Side-chain preferences of a minibinder against a TetR family regulator

The surface covered by the binder is largely helical, with exposed aromatic and aliphatic side chains set among arginines and bordered by loops. It belongs to a TetR family transcriptional regulator from Actinomycetes, and the binder is a four-helix protein of 92 residues. Every structure and binding outcome described here is a computational prediction rather than a measurement.

Target sequence: MRRRGAALENALLDAAWEELAEKGYDSFTIESVAARARTSRAVVYRRWPSKPDFVMAAIGHSGFRLRVEVADTGSLRGDMVEMLRSANRNRAPLGILMSARLGAFYAETGRSFADLRETYVAGRRTGIDELLDRAVRRGEADPARLTPRVRGVALDLYRHELLMTNRPVPDEVIESIVDEVFIPLVRPSGSSRQEPDRQEADPTDDSPTPGAG

Starting binder sequence: GFQFWGYLPRILEFLDPEDRKEATEDVAFLLHEAFLGGDLLEDDLMELLIKAMKRIARALRRTGNPEAIELAEEVEEEVEEEEEEARERRRR

Modelled complex:
């Protein structure tokens, strides 16, 4: 029972995930998933007595592996664009469904998602931290500009777009977030070239000293 | 795959209200992080999942219910498998 039941459950949850990814929550039915998995509605209902329960199980099972990735594309722009593209792989309608489902939980417990993130994430280095540390090492971001607001702004705007449209965020919007907002906020302000009328430092001088002010 | 997610609705029904609230908090965070653009690194997300699964297994055993204990054993088996995979990833 346990091993055979697990194989059946996995097949049902994989089928449900595929149906959700293709059709979204509103068009999703237990009947169509049962047909996709070549089984009966009764089998599904016995294990997950409601559509919301079945959907949550499918999302947790199959979609949990679809995470924001921290790619190294060779540039801050590319890394940030790829991070937002990877967030899209979670299928925006499913993310919004999860947020709406969790809203009742937050109302019942008095906790917000910010409260939960503080509990679970505090003290951990995150993907944006890794991405920005690399960008600073490459001279692509100014650490003095990396306030908590600025560090999070690209993902915040991505989530806003997702929540307002109920659709995966299009590539052109992702690029707009990165190019028009994120990069200008983090780019070194002193990226202009060194002044040609330097204090007559010869070609063999190394980097300027801190007191050159 | 994590069979744990498929068992989750049944798991929550066995738990008393306090344990269910704690389990629901863990699950809500993990799912929101995974699907709403969270940026926890994979090893940290997996660590938090394993911790949540361990808490849930203990809560299931506290019920004393034979069906809940069988679910706890399934959850514990998956924890062991994932912990072994995590150790292998760290050696690489």

Initially, binder helix 1 lies against target D53, G60 and H61, while helix 2 follows the target from F105 to V121. The next loop reaches target T126, G127 and R159, and helix 3 covers target F64 and R124. Each design is made from, and compared with, the best sequence so far, called the parent sequence.

1. For G6P, P9T and F29L, the model expects binding to fall sharply. In the parent sequence, binder F29 rests against target F113, L116, R117, Y120 and V121, and the backbone of binder G6 hydrogen-bonds to target W48. The mutant cannot be placed reliably, so its contacts offer no explanation, and the starting sequence is retained.

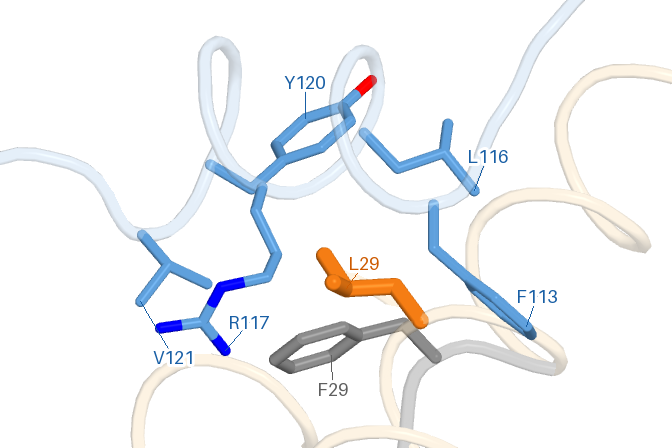
F29L beside target F113, L116, R117, Y120 and V121, with the old side chain gray, the new one orange and target residues blue. The close-ups each come from a single predicted structure, whose polar contacts are dashed; some don't hold up in repeat predictions, and the text doesn't count them.

2. The predicted result of G38D, D39E and E70R is a loss of binding. In the binder loop, D38 gains a salt bridge to target R91. Binder E39 keeps the bridge to target R117 but loses aspartate's hydrogen bonds to target T126 and I128, suggesting that the longer acid fits less well. The mutations are discarded.

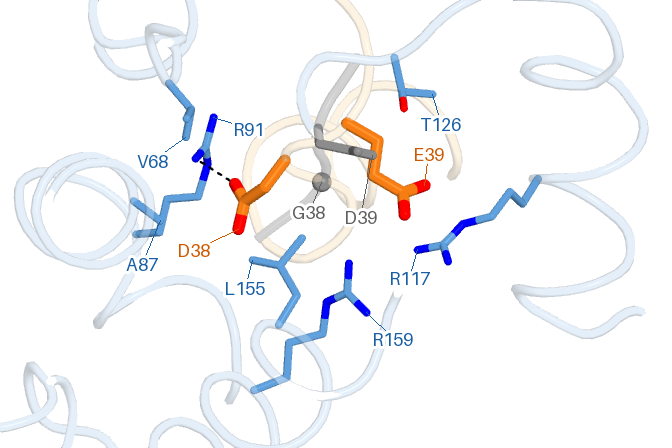
D39E and G38D with target V68, R91, R117 and T126.

3. Following P9Y, L36F and E42Y, the target is expected to be bound better than by the parent sequence. In helix 1, Y9 keeps the contact with target D53 and adds a hydrogen bond to target R101. Loop residue F36 reaches target L162 and L163, where leucine met target G95, and binder Y42 lies against target R67 without the former salt bridge. Added nonpolar burial may contribute, though no mutation is isolated. This design becomes the parent sequence.

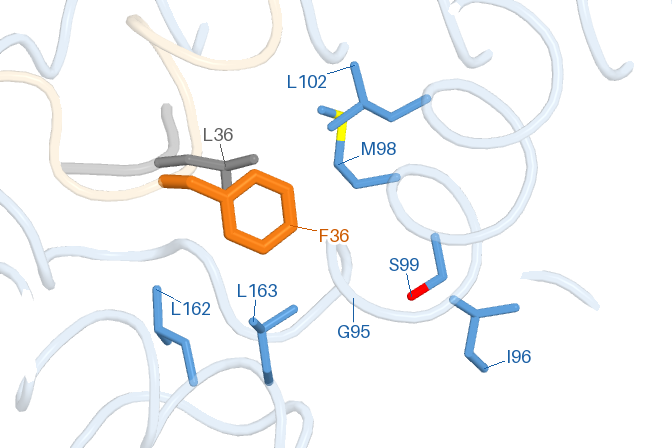
L36F with target G95, L102, L162 and L163.

4. With K21R, E25Y and F29L, all in helix 2, the modelled association deteriorates greatly. Position 21 loses target T109, and Y25 trades a salt bridge to target R111 for a hydrogen bond. Binder L29 still meets target L116 and Y120 but no longer F113, R117 or V121, so leucine probably underfills this site. The parent sequence stands.

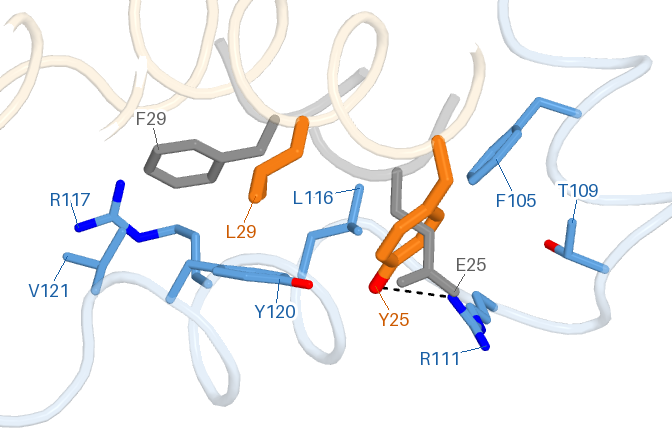
E25Y and F29L with target F105, R111, L116 and Y120.

5. Y9F, A34Y and E70D likely leave predicted binding unchanged. Lacking the hydroxyl, binder F9 loses its hydrogen bond to target R101 but reaches target P52, M56 and L102, perhaps an even exchange. Binder Y34 adds a hydrogen bond to the backbone of target F64, and position 70 stays off the interface. The design is not carried forward.

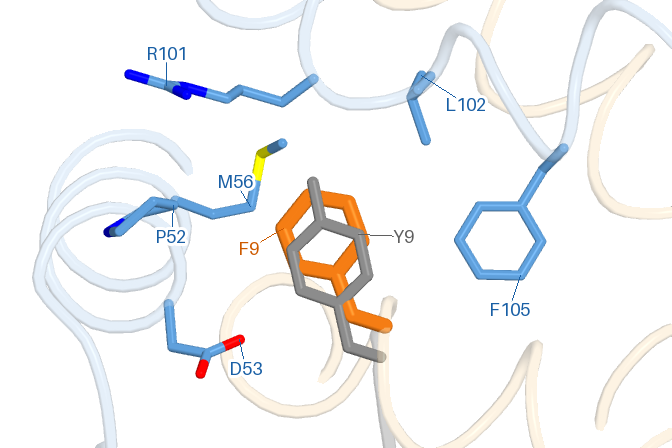
Y9F with target P52, D53, M56, R101 and L102.

6. For Q3R, L41K and L45R, the model expects a steep fall in binding. Binder position 3 only grazes the target before and after. Loop residue K41 pairs with target E130 but approaches the like charge of target R125, while R45 in helix 3 hydrogen-bonds to the target backbone at F64 and L66. These polar contacts may not repay the cost of putting charges where leucines lay. The parent sequence is kept.

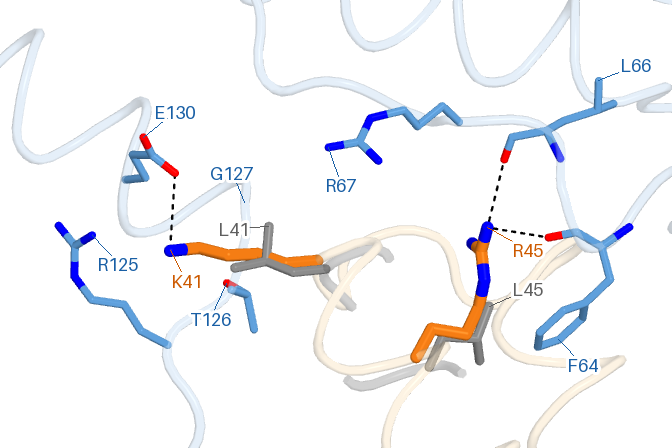
L41K and L45R with target F64, L66, R125, T126 and E130.

7. The prediction for Y9D, D39E and L48E is a loss of binding. Binder D9, E39 and E48 gain salt bridges to target R101, R159 and R124, respectively. However, E39 again gives up the hydrogen bonds to target T126 and I128, along with contact to target L155. Local fit may matter more here than added charge pairing, and the design is set aside.

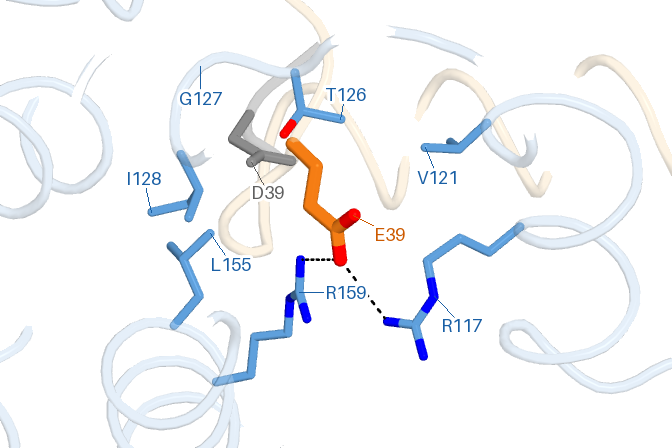
D39E with target R117, T126, G127, I128 and R159.

8. Following D26L, F35Y and L41P, the target is predicted to be bound far more weakly. Binder L26 touches target Y120 without aspartate's hydrogen bonds, and P41 largely withdraws from target T126. Binder Y35 hydrogen-bonds to the target backbone at I59 and G63 but loses target L94 and M98. Any of these losses could contribute, and no mutation is kept.

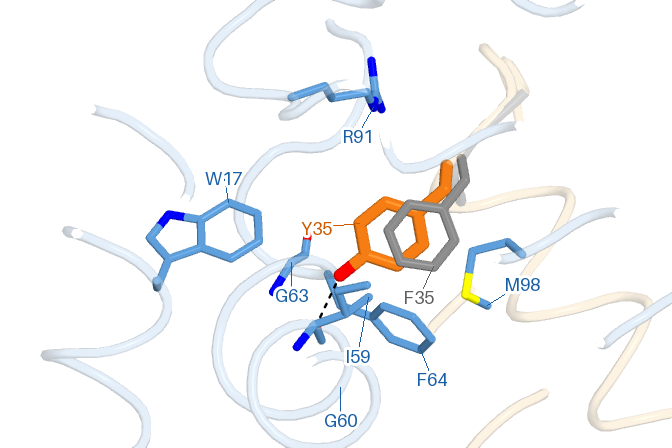
F35Y with target W17, I59, G63 and M98.

9. With Y9F, F29L and L41R, the computed association deteriorates severely, and the parent sequence remains. No dependable arrangement of the complex emerges. Since Y9F is tolerated in design 5, suspicion falls on removing the ring at binder position 29 or on charging position 41, where leucine lies against target T126.

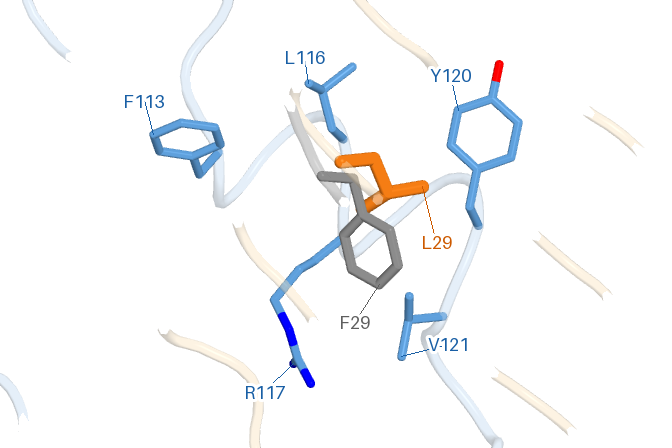
F29L with target F113, L116, R117, Y120 and V121.

10. T24Y, L40D and E70Q likely give much worse binding in the model and are dropped. In the parent sequence, binder T24 meets target F105, E108 and T109, and binder L40 lies against target V121 and R124. Aspartate would plausibly suit that second contact poorly, but the mutant's placement is too uncertain to show it.

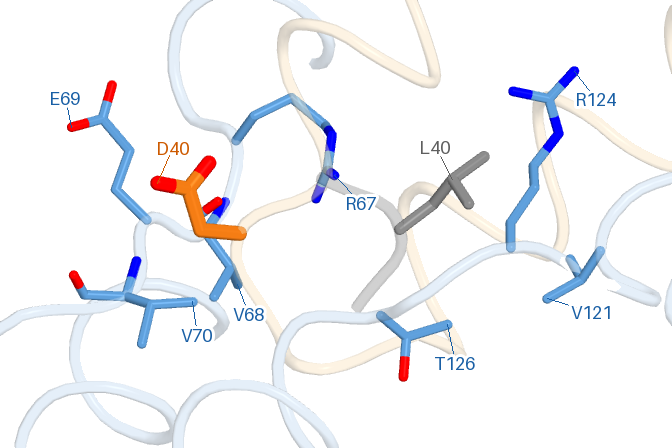
L40D, laid onto the pose of the parent sequence, with target V121, R124 and T126.

11. For W5F, Y9D and H32Y, the model expects binding to hold. Binder F5 covers target M56, G60 and F64 as tryptophan does, so a smaller ring appears sufficient. Binder D9 pairs with target R101 but sits near the like charge of target D53, and binder Y32 hydrogen-bonds to target R159 instead of Y106. These exchanges may balance, and the parent sequence is unchanged.

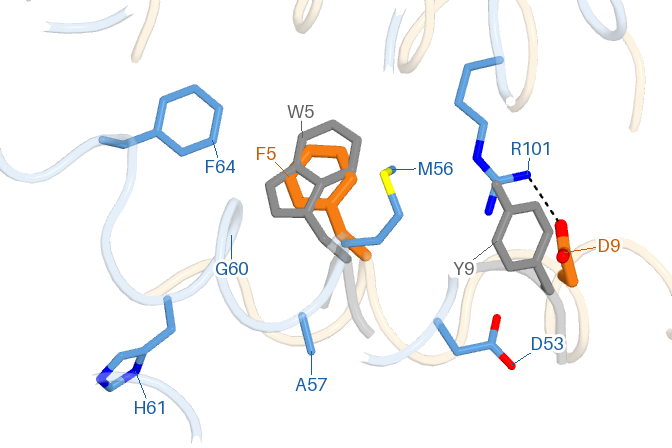
W5F and Y9D with target D53, M56, G60, F64 and R101.

12. The computed outcome of E25M, A28G and H32Y is weaker binding. Along helix 2, M25 cannot form the salt bridge to target R111, G28 lacks the methyl group that met target F105 and Y106, and Y32 also loses target Y106. Because H32Y is tolerated in design 11, the other two are likelier causes. None is retained.

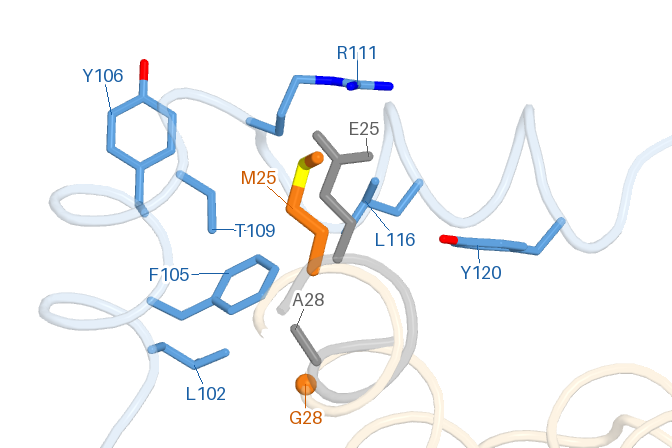
E25M and A28G with target F105, Y106, T109 and R111.

13. Following F2Y, A34L and E74I, the target is predicted to be bound more tightly. Binder position 2 moves from target G60, F64 and R65 to target L13, A57 and H61, and hydrogen-bonds to target E9. Binder L34 covers target G63 as well as F64, while I74 makes no lasting contact. The new hydrogen bond and larger nonpolar side chain may both help. All three mutations pass into the parent sequence.

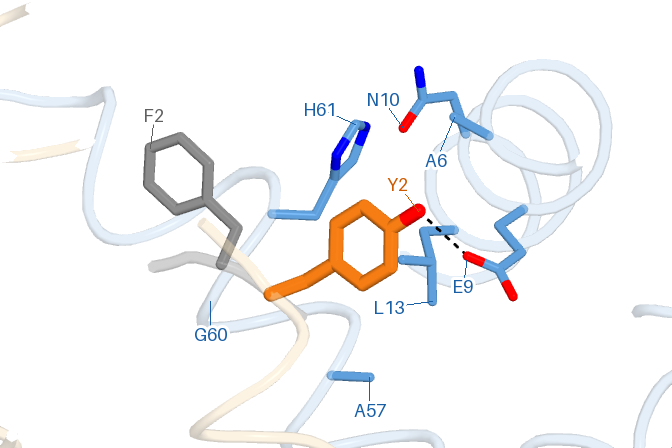
F2Y with target E9, L13, A57 and H61.

14. With F14L, T24S and E82D, the modelled association seems to weaken. Binder S24 touches target E108 instead of F105, plausibly because it lacks threonine's methyl group. Binder positions 14 and 82 have no persistent target contact, so the interface cannot explain any effect they have. The parent sequence is kept.

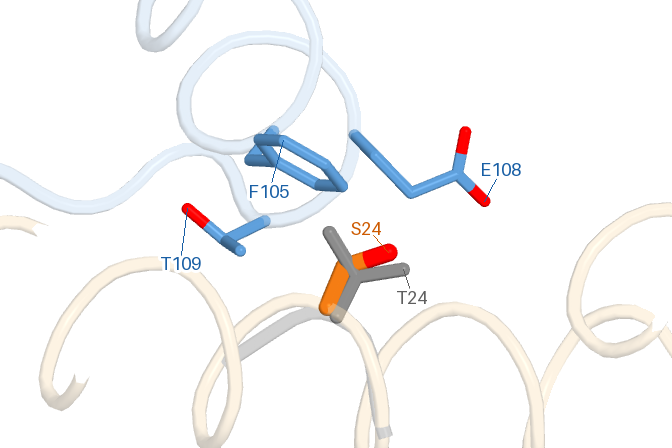
T24S with target F105, E108 and T109.

15. F36L, L41V and E47L likely reduce predicted binding and are not adopted. The shorter binder V41 scarcely reaches target T126, and L47 in helix 3 forfeits a salt bridge to target R124. Binder position 36 keeps its backbone hydrogen bond to target R159 with either side chain, so the visible losses lie mainly at the other two sites.

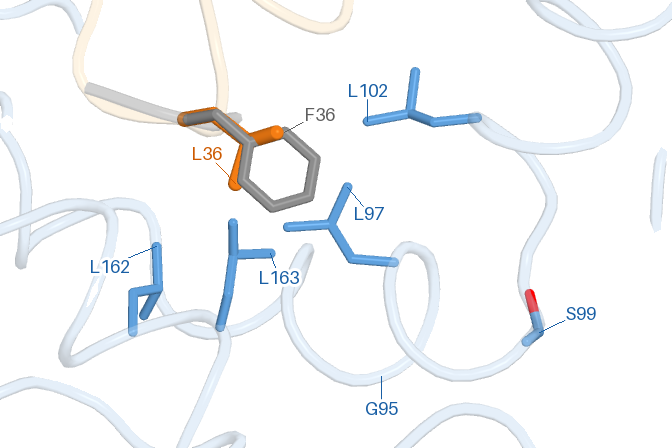
F36L with target G95, L102, L162 and L163.

16. For L34Q, G38E and L48I, the model expects binding to fall. Binder Q34 hydrogen-bonds to the target backbone at G63 and L66, E38 pairs with target R117 and R159, and I48 preserves contact with target Y120 and R124. These contacts do not explain the decline, although burying polar groups or losing a flexible loop glycine might. The parent sequence stands.

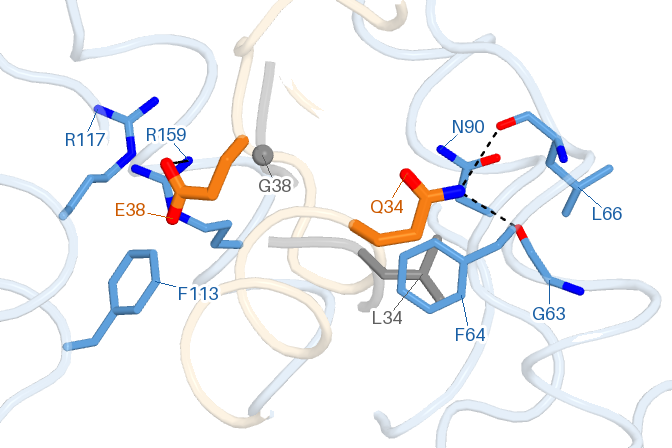
L34Q and G38E with target G63, F64, L66, R117 and R159.

17. The prediction for G6Y, T24F and F29Y is a loss of binding. Binder Y6 settles against target W48, D53 and A57, F24 adds target E108, and Y29 keeps phenylalanine's partners. Elsewhere, binder E33 loses its salt bridge to target R117 and binder D39 its hydrogen bond to target T126, so the added bulk may displace other contacts. The design is discarded.

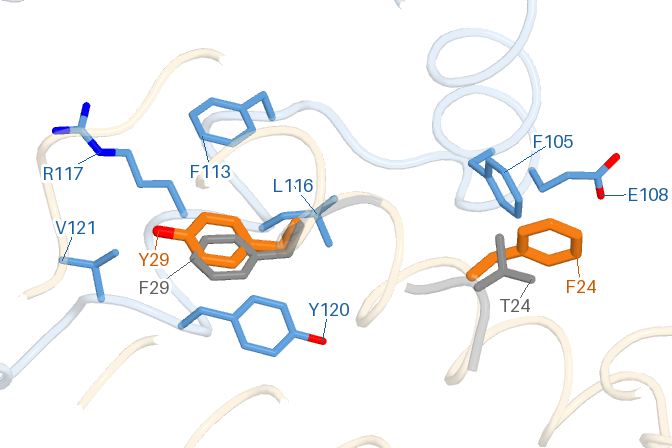
F29Y and T24F with target F105, E108, F113, R117 and Y120.

18. Following E25K, F35Y and E77I, the target is expected to be bound far worse than by the parent sequence, which is retained. Binder K25 places a positive charge beside target R111, where glutamate formed a salt bridge. Binder Y35 reaches beyond target I59 to W17, G63 and L94, possibly burying its hydroxyl unfavorably. Position 77 of the binder remains off the interface.

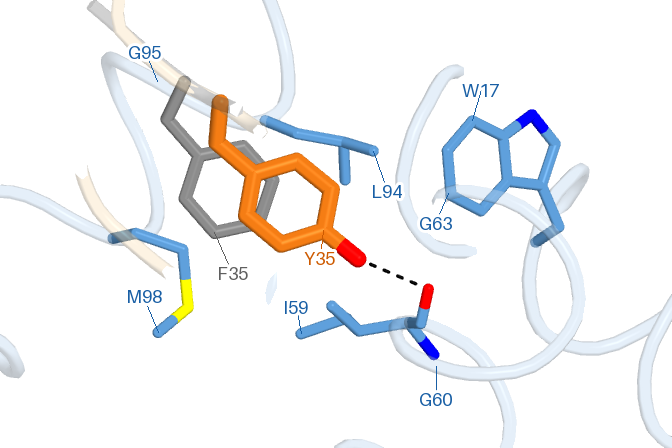
F35Y with target W17, I59, G63 and L94.

The best sequence overall is design 13, which carries F2Y, P9Y, A34L, L36F, E42Y and E74I. It is predicted to bind far better than the starting sequence, and its interface is modelled with confidence.

Final binder sequence: GYQFWGYLYRILEFLDPEDRKEATEDVAFLLHELFFGGDLLYDDLMELLIKAMKRIARALRRTGNPEAIELAEIVEEEVEEEEEEARERRRR

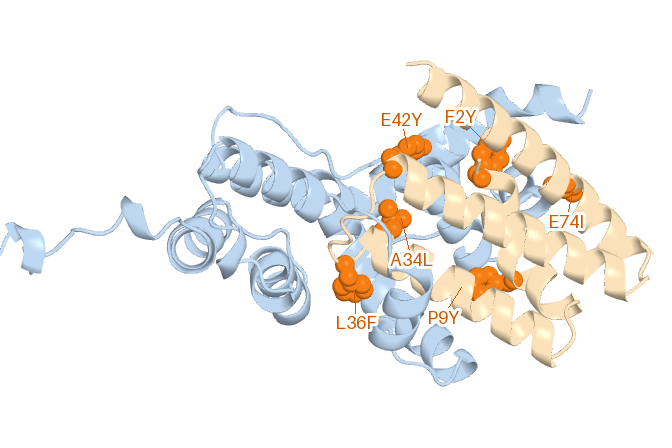
The final complex, with the target pale blue, the binder pale orange and side chains that differ from the start as orange spheres.

Because the mutations come in groups, preferences at single positions are inferences. In helix 2, the predictions favor phenylalanine at 29, against the target patch from F113 to V121, and at 35, beside target I59. They also favor glutamate at 25, opposite target R111, and compact, methyl-bearing residues at 24 and 28, near target F105 and Y106. The binder loop appears best served by glycine at 38, aspartate at 39 to hydrogen-bond with target T126 to I128, and leucines at 40 and 41.

Around this core, the predictions favor nonpolar cover for target F64 from binder positions 5, 34 and 45, and an acid at 47 facing target R124. Aromatic residues at binder positions 2, 9, 36 and 42 accompany the gains, although position 9 tolerates quite different side chains. The changes to avoid are those that recur in designs with weaker predicted binding: F29L, F35Y, D39E, an acid at 38, and replacement of binder T24, E25 or L41. Despite the target's many arginines, the predictions favor preserving close nonpolar fit and existing hydrogen bonds over adding salt bridges.